Designing a minibinder against a Mycobacteriales endonuclease VII domain-containing protein

The site on this target, an endonuclease VII domain-containing protein from Mycobacteriales, posed a problem of mixed chemistry. Aromatic side chains lay among acidic and basic ones on a helical surface, beside a loop carrying leucine and lysines. A binder had to cover nonpolar surface without stranding charged groups away from water or a partner.

Target sequence: MKNYGLTAEDYWKLYEHQRKINEANGLPGVCAICGKGKGLKKNLAVDHDHKTGYVRGLLETCCNRNVLGHLGDSIEALERAIEYLKNPPAFDVIGKVVAPIESGQGLDIRPETKEET

Starting minibinder, 94 residues: SEEEEEEEAELEKMNAEELVEAANELIKEIKSVIKILGDSEEHQRIKEASKSFKEYVEEWKEKGDDPDDLRFPIRLFKRHLRRLKRRLRRKLNQ

Here is the predicted structure of the unmutated complex.
């Protein structure tokens, strides 16, 4: 049987390194991306670069799969995601529109003068 | 396994002083088994990780943090010790 990725001692060294960095940044966990998750009951995912095979660090499963995996390990894609959050295209095209409450109902368009009755 | 379940139950009962003592005894036992097995790159890495764990135990004692934060690495290193002991037993039974 083989442990592809890390031995227990290497896992611990990464774990402690990441914990200390997160602590210095005011984050409560160990995950190298979100700063959450300690892997106390289920170990953190051992992430690796799919092109090189190199181990990169310990991540919460969601950060591993849904952030890096979904975006294909692409720095460019992540940079585009950052730009998207800073400059959402909707602001340029339709302005600042409040989602689903506004779009579906017109719910709170009534004049506020009806509060008394 | 049943042995692992009993160890887990025992760790859950331990107070802070007992957890620290368990961690320190575990570190000593790992070093002792490695000494019998002999040096290797793997064993050197385990010794270094054990030193890091020892430093973590001292930090944990000073902070008075969550007991689960100490229970976790104890479980991690106990699993390693069990593998080292099995290796030792097989070597001696040859």

All structures and effects on binding were computational calls from a predictive model, not measurements. The starting design faced the target with helices 3 and 4. Each mutant carried one or two swaps in the binder and was compared with the design it was made from, the best so far, here called the incumbent.

1. Lys63 to Arg in helix 3 was paired with Arg75 to Val in helix 4. Lys63 had formed a salt bridge with target Glu23 while lying near the like-charged target Arg19, and Arg75 had hydrogen-bonded to the backbone of target Leu40. The prediction for the pair: binding held about steady, and the incumbent stayed. Arg63 lost the bridge but remained near target Arg19. Val75 and binder Glu8 packed against target Leu40, while binder Asp68 met target Gly39 and took up a hydrogen bond to the Leu40 backbone. These new loop contacts may have offset the losses.

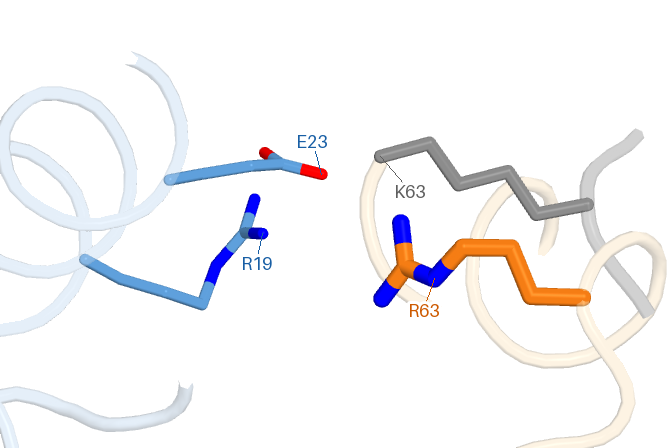
Lys63 to Arg beside target Arg19 and Glu23, with the old side chain gray, the new one orange and target residues blue. Dashes in these pictures mark polar contacts in a single prediction; some don't hold up in repeat predictions, and the text doesn't count them.

2. Asp69 to Asn changed a helix 4 residue that had formed a salt bridge with target Lys38. With Asn69 in place, the target was predicted to be engaged worse than by the incumbent, and the swap was dropped. The mutant could not be placed reliably on the target. Asparagine keeps roughly the shape of aspartate without its charge, so the lost attraction to the lysine was the likely cost.

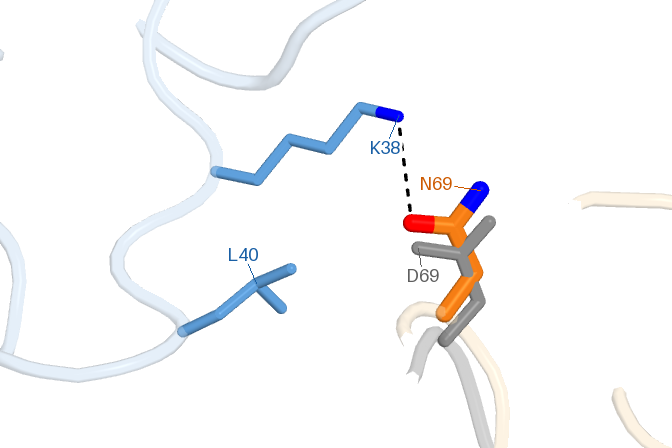
Asp69 to Asn, with target Lys38 and Leu40.

3. Ala49 to Arg in helix 3 came with Phe77 to Asp in helix 4. Ala49 had rested against target Glu9, and Phe77 against target Trp12. With the incumbent as the baseline, the pair lowered predicted affinity and was discarded. No dependable complex emerged. A carboxylate beside the tryptophan ring could have been costly to bury, and arginine could have crowded the alanine's space, but the effects were not separated.

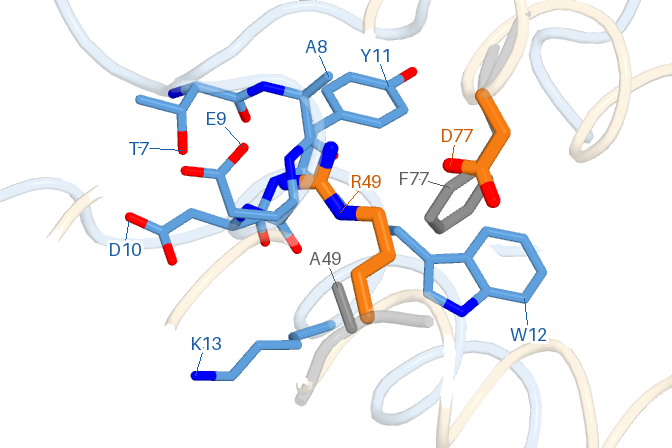
Ala49 to Arg and Phe77 to Asp, laid onto the earlier design's pose, with target residues including Glu9, Trp12 and Lys13.

4. Pro73 to Phe replaced a helix 4 residue that had packed against target Trp12. After this swap, the binder was expected to bind more loosely, so proline stayed. The mutant's position on the target was uncertain. Although aromatic rings often pack well together, phenylalanine may have been too large for the space that the compact proline occupied.

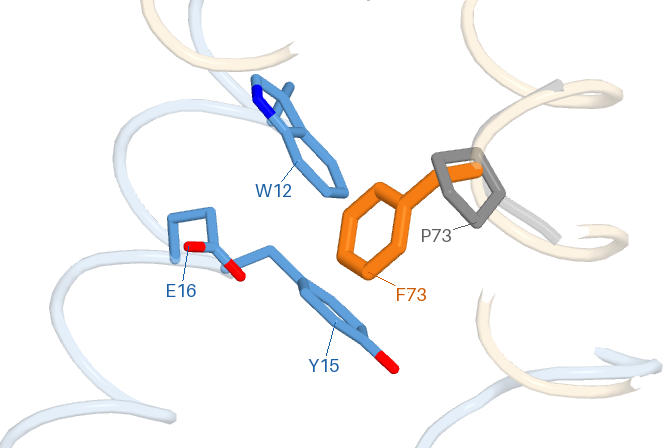
Pro73 to Phe, laid onto the earlier design's pose, with target Trp12, Tyr15 and Glu16.

5. Glu48 to Arg reversed a helix 3 charge that had paired with target Lys13. The computed binding outlook was negative, and the incumbent stood. There was no trustworthy arrangement to inspect, but turning a salt bridge into an encounter between positive charges was a plausible cause.

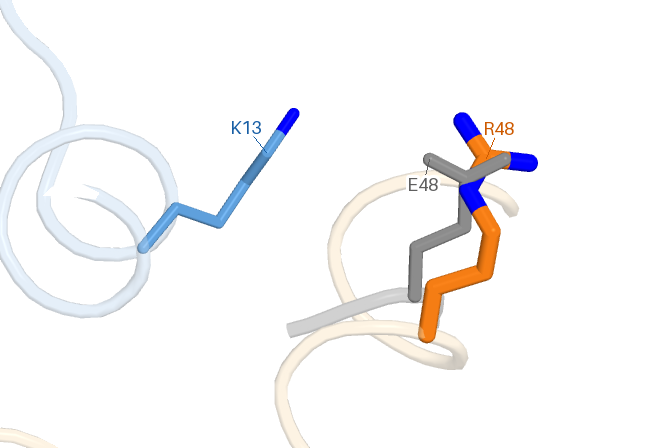
Glu48 to Arg, with target Lys13.

6. Glu41 to Asn and Tyr56 to Leu both lay in helix 3. Glu41 had made no consistent contact, whereas Tyr56 had lain against target Trp12, Glu16 and Arg19. Together the swaps weakened predicted binding and were not kept. The modelled complex was too uncertain to show new contacts. Losing the broad tyrosine ring seemed the likelier cause, although neither swap was tested alone.

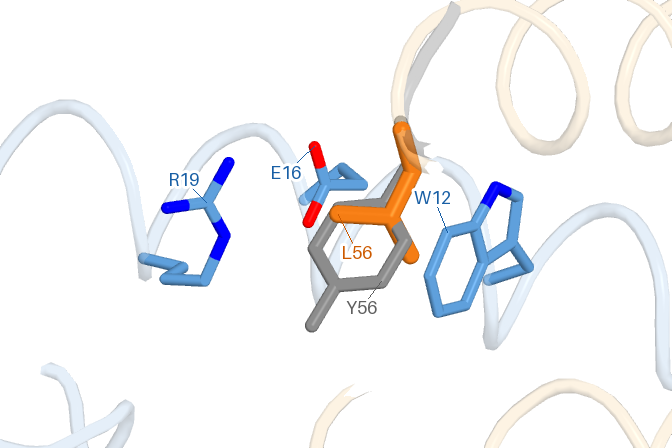
Tyr56 to Leu, laid onto the earlier design's pose, with target Trp12, Glu16 and Arg19.

7. Ser50 to Val altered a helix 3 residue with no lasting contact with the target. The computed result: binding improved, and this mutant became the incumbent. Val50 made no lasting contact either, so the interface contacts did not explain the gain. Better packing within the binder was one possibility.

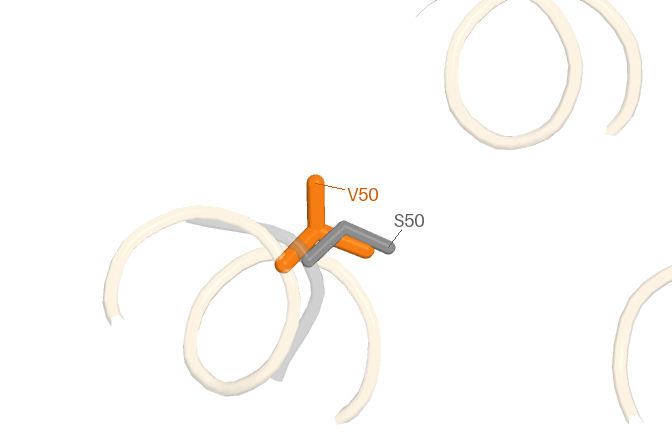
Ser50 to Val, with no target residue close enough to be drawn.

8. Pro73 to Leu and Arg83 to His were combined in helix 4. Pro73 had sat against target Trp12, and Arg83 had only grazed target Glu9. With both in place, the target was predicted to be engaged far worse than by the incumbent, which was retained. No reliable binding geometry was found. As in mutant 4, a larger residue at binder position 73 may have fitted poorly, though losing the arginine's charge could also have mattered.

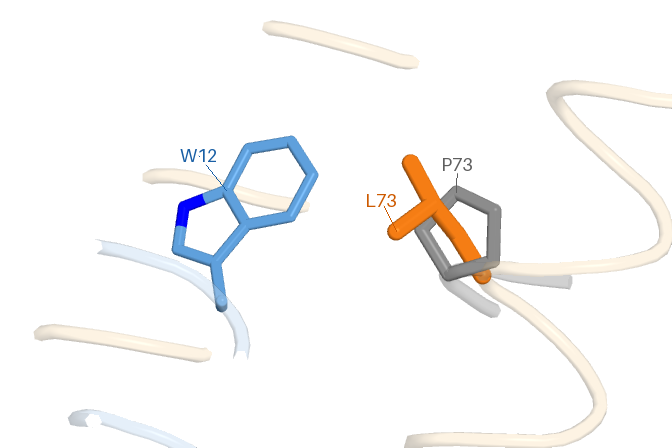
Pro73 to Leu, with target Trp12.

9. Asp68 to Val changed a helix 4 residue that had just brushed target Leu40. Relative to the incumbent, the swap lowered modelled affinity and was set aside. Val68 did pack against the leucine, so the contacts did not account for the decline. Aspartate may have suited the local structure or solvent exposure of the binder better than a nonpolar residue did.

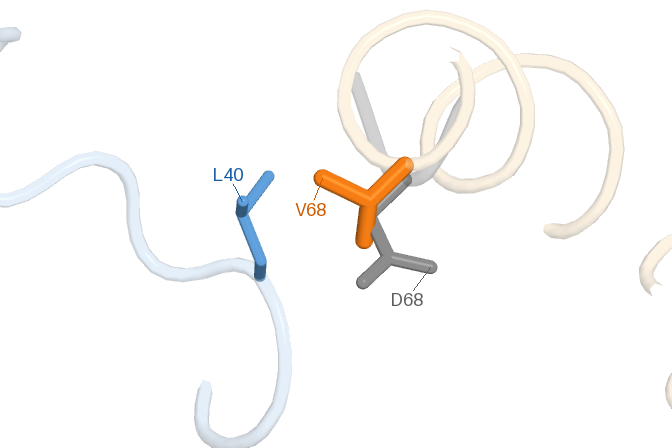
Asp68 to Val, with target Leu40.

10. Ser52 to Ile and Phe53 to Leu changed neighbours in helix 3. Ser52 had hydrogen-bonded to target Trp12, and Phe53 had packed against the same residue. After these swaps, the binder was expected to bind tighter, and both were carried forward. Ile52 lay across target Trp12, Lys13 and Glu16, Leu53 kept the tryptophan contact, and binder Phe72 now reached that ring too. Binder Lys63 no longer sat near target Arg19. Broader nonpolar packing probably outweighed the lost hydrogen bond, though the credit belonged to the pair.

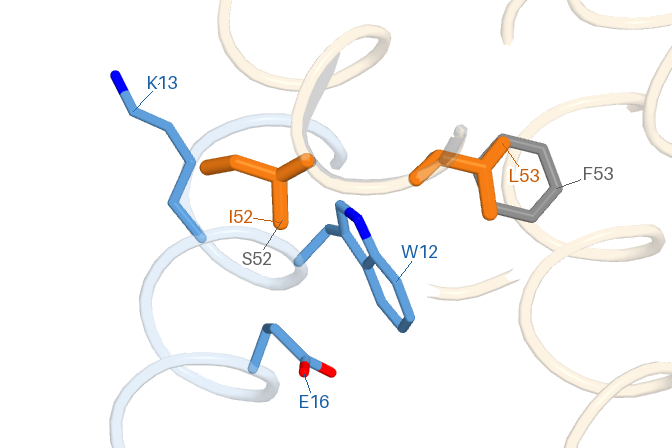
Ser52 to Ile and Phe53 to Leu, with target Trp12, Lys13 and Glu16.

11. Ile52 to Asp was made with Tyr56 to Phe in helix 3. Both old residues had touched target Trp12 and Glu16, with Ile52 also reaching target Lys13 and Tyr56 reaching target Arg19. The predicted binding outlook was strongly negative, and the mutant was rejected. It had no well-defined placement. Aspartate probably removed nonpolar cover while putting an acid near target Glu16, but a role for the missing tyrosine hydroxyl could not be excluded.

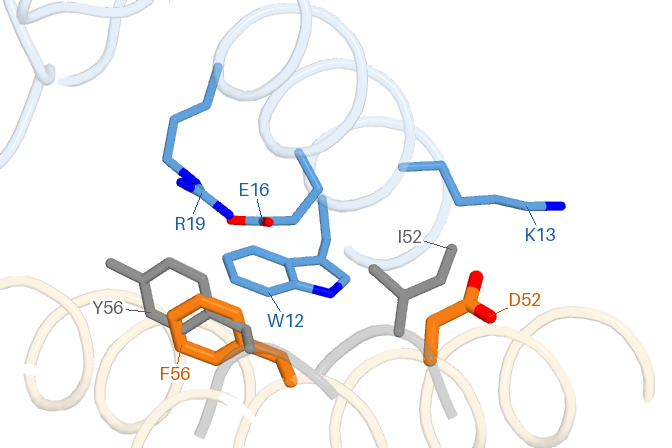
Ile52 to Asp and Tyr56 to Phe, with target Trp12, Lys13, Glu16 and Arg19.

12. Ile52 to Leu moved the branch point of the helix 3 side chain that had covered target Trp12, Lys13 and Glu16. The swap left predicted binding essentially unchanged, so isoleucine stayed. Leu52 packed only against target Lys13, and binder Glu59 was no longer near the like-charged target Glu16. Reduced repulsion may have balanced the lost packing, or nonpolar bulk may have mattered more than exact shape.

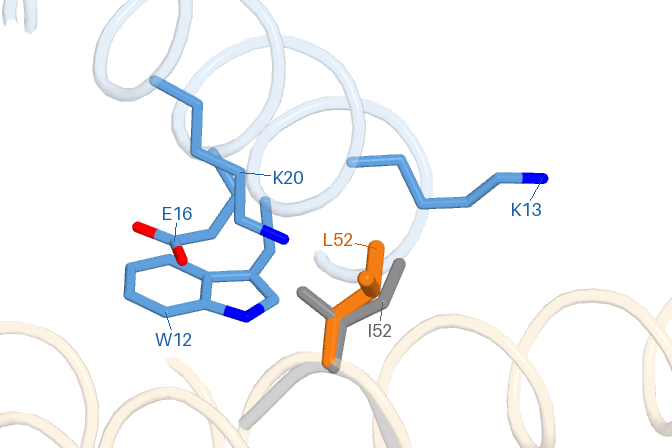
Ile52 to Leu, with target Trp12, Lys13, Glu16 and Lys20.

13. Glu42 to Ser and Arg45 to Tyr removed charges from helix 3. In the incumbent, Glu42 had lain near the similarly acidic target Glu9, and Arg45 had formed a salt bridge with target Asp10. The prediction: binding deteriorated sharply, and neither swap was kept. The complex could not be modelled with confidence. Losing arginine beside this acidic patch may have cost more than any relief of repulsion returned.

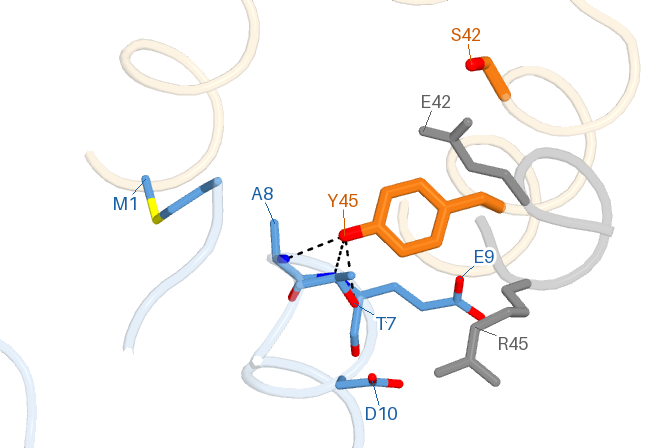
Glu42 to Ser and Arg45 to Tyr, with target residues including Glu9 and Asp10.

14. Asp68 to Phe revisited the helix 4 residue in glancing contact with target Leu40. With phenylalanine in place, modelled engagement of the target was far worse, and aspartate remained. New contacts could not be assigned reliably. Valine had also fared poorly here, suggesting that the position favored a small polar or acidic residue, with the ring's bulk perhaps adding to the penalty.

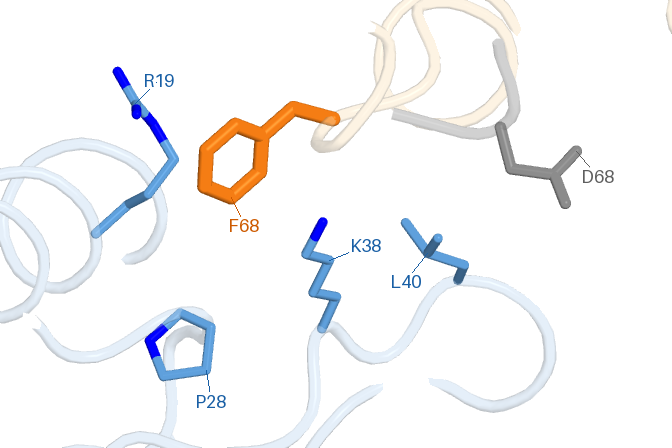
Asp68 to Phe, laid onto the earlier design's pose, with target Arg19, Pro28, Lys38 and Leu40.

15. Asp69 to Trp replaced the helix 4 residue that had packed and paired its charge with target Lys38. Against the incumbent baseline, the swap raised predicted affinity and was adopted. Trp69 spread over target Tyr15, Arg19, Val30, Lys38 and Leu40. Binder Glu8 gained a salt bridge to target Lys41, and the backbone of binder Ala49 hydrogen-bonded to target Trp12, although binder Lys63 again approached target Arg19. The large ring probably repaid the lost charge pair through packing, which the small asparagine of mutant 2 could not offer.

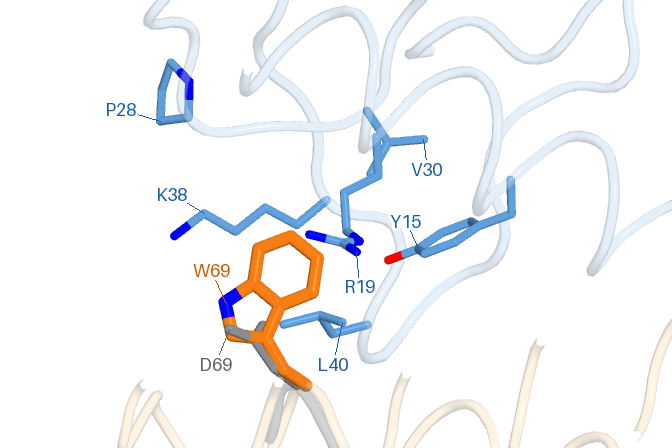
Asp69 to Trp, with target Tyr15, Arg19, Pro28, Val30, Lys38 and Leu40.

16. Ala49 to Ser in helix 3 accompanied Arg75 to Leu in helix 4. Ala49 had touched target Glu9 and Lys13, with its backbone hydrogen-bonded to target Trp12. Arg75 had hydrogen-bonded to the backbone of target Leu40, near the like-charged target Lys41. After both swaps, the binder was expected to bind much more loosely, and the incumbent stayed. No credible pose resulted. Serine may have brought a hydroxyl into a snug contact, and leucine could not replace the arginine's hydrogen bond. Mutant 1 had tolerated losing Arg75, but in another setting, so the cause stayed unresolved.

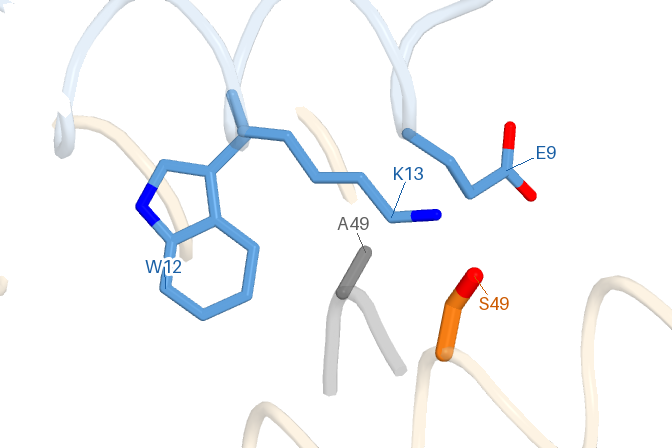
Ala49 to Ser, with target Glu9, Trp12 and Lys13.

17. Trp69 to Asp and His80 to Ile were made together in helix 4. Trp69 had covered target Tyr15, Arg19, Val30, Lys38 and Leu40, while His80 had touched target Ala8 and hydrogen-bonded to target Glu9. The computed binding outlook was positive, and the mutant became the incumbent. Asp69 regained its bridge to target Lys38, Ile80 packed against target Ala8 and Glu9, and binder Arg83 formed a bridge to that glutamate. Binder Glu8 lost its bridge to target Lys41, while binder Lys63 and Arg75 shed their like-charge contacts. This design differed from mutant 10 only by Ile80, yet surpassed that mutant's successor, which pointed to a benefit from isoleucine, perhaps through better packing. Whether restoring aspartate helped was unknown, since Trp69 was never combined with Ile80.

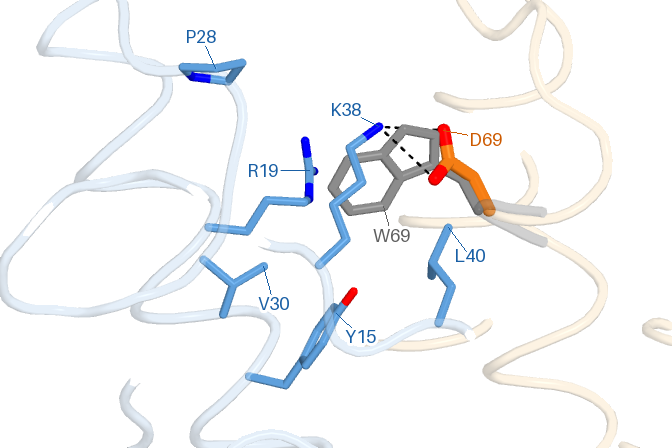
Trp69 to Asp, with target Tyr15, Arg19, Pro28, Val30, Lys38 and Leu40.

Mutant 17 was the best design overall, with a confidently modelled interface and far better predicted binding than the start. It carried Ser50 to Val, Ser52 to Ile, Phe53 to Leu and His80 to Ile.

Final sequence: SEEEEEEEAELEKMNAEELVEAANELIKEIKSVIKILGDSEEHQRIKEAVKILKEYVEEWKEKGDDPDDLRFPIRLFKRILRRLKRRLRRKLNQ

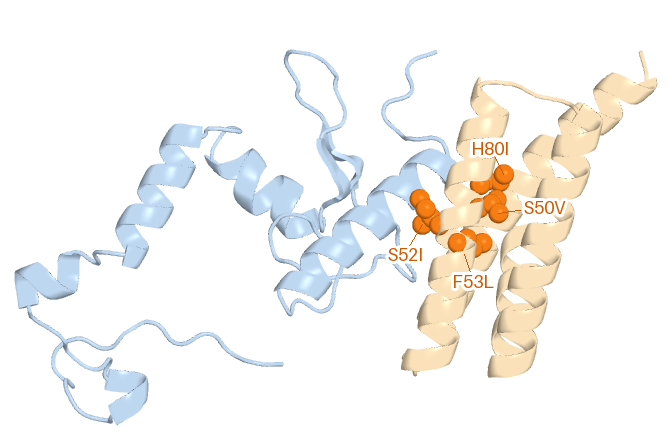
The whole final complex, with the target pale blue, the binder pale orange and side chains that differ from the start as orange spheres.

The predictions favored a largely nonpolar enclosure for target Trp12, built from binder Ile52, Leu53, Tyr56, Phe72, Pro73, Leu76 and Phe77, with a small Ala49 alongside. Binder position 52 did about equally well with isoleucine or leucine, position 73 did best as proline, and position 80 favored isoleucine against target Ala8 and Glu9. Valine was preferred to serine at position 50, away from direct contact.

Around the rim, the predictions favored complementary charges: binder Glu48 with target Lys13, binder Glu59 with target Arg19 and Lys20, and binder Arg83 with target Glu9. Binder position 69 accepted either an aspartate paired with target Lys38 or a tryptophan covering the surrounding patch.

Single swaps in the binder argued against arginine at 48, nonpolar residues at 68, asparagine at 69 and phenylalanine at 73. Paired swaps argued, less directly, against acids at 52 or 77, enlarging Ala49, and giving up Arg45 or Tyr56.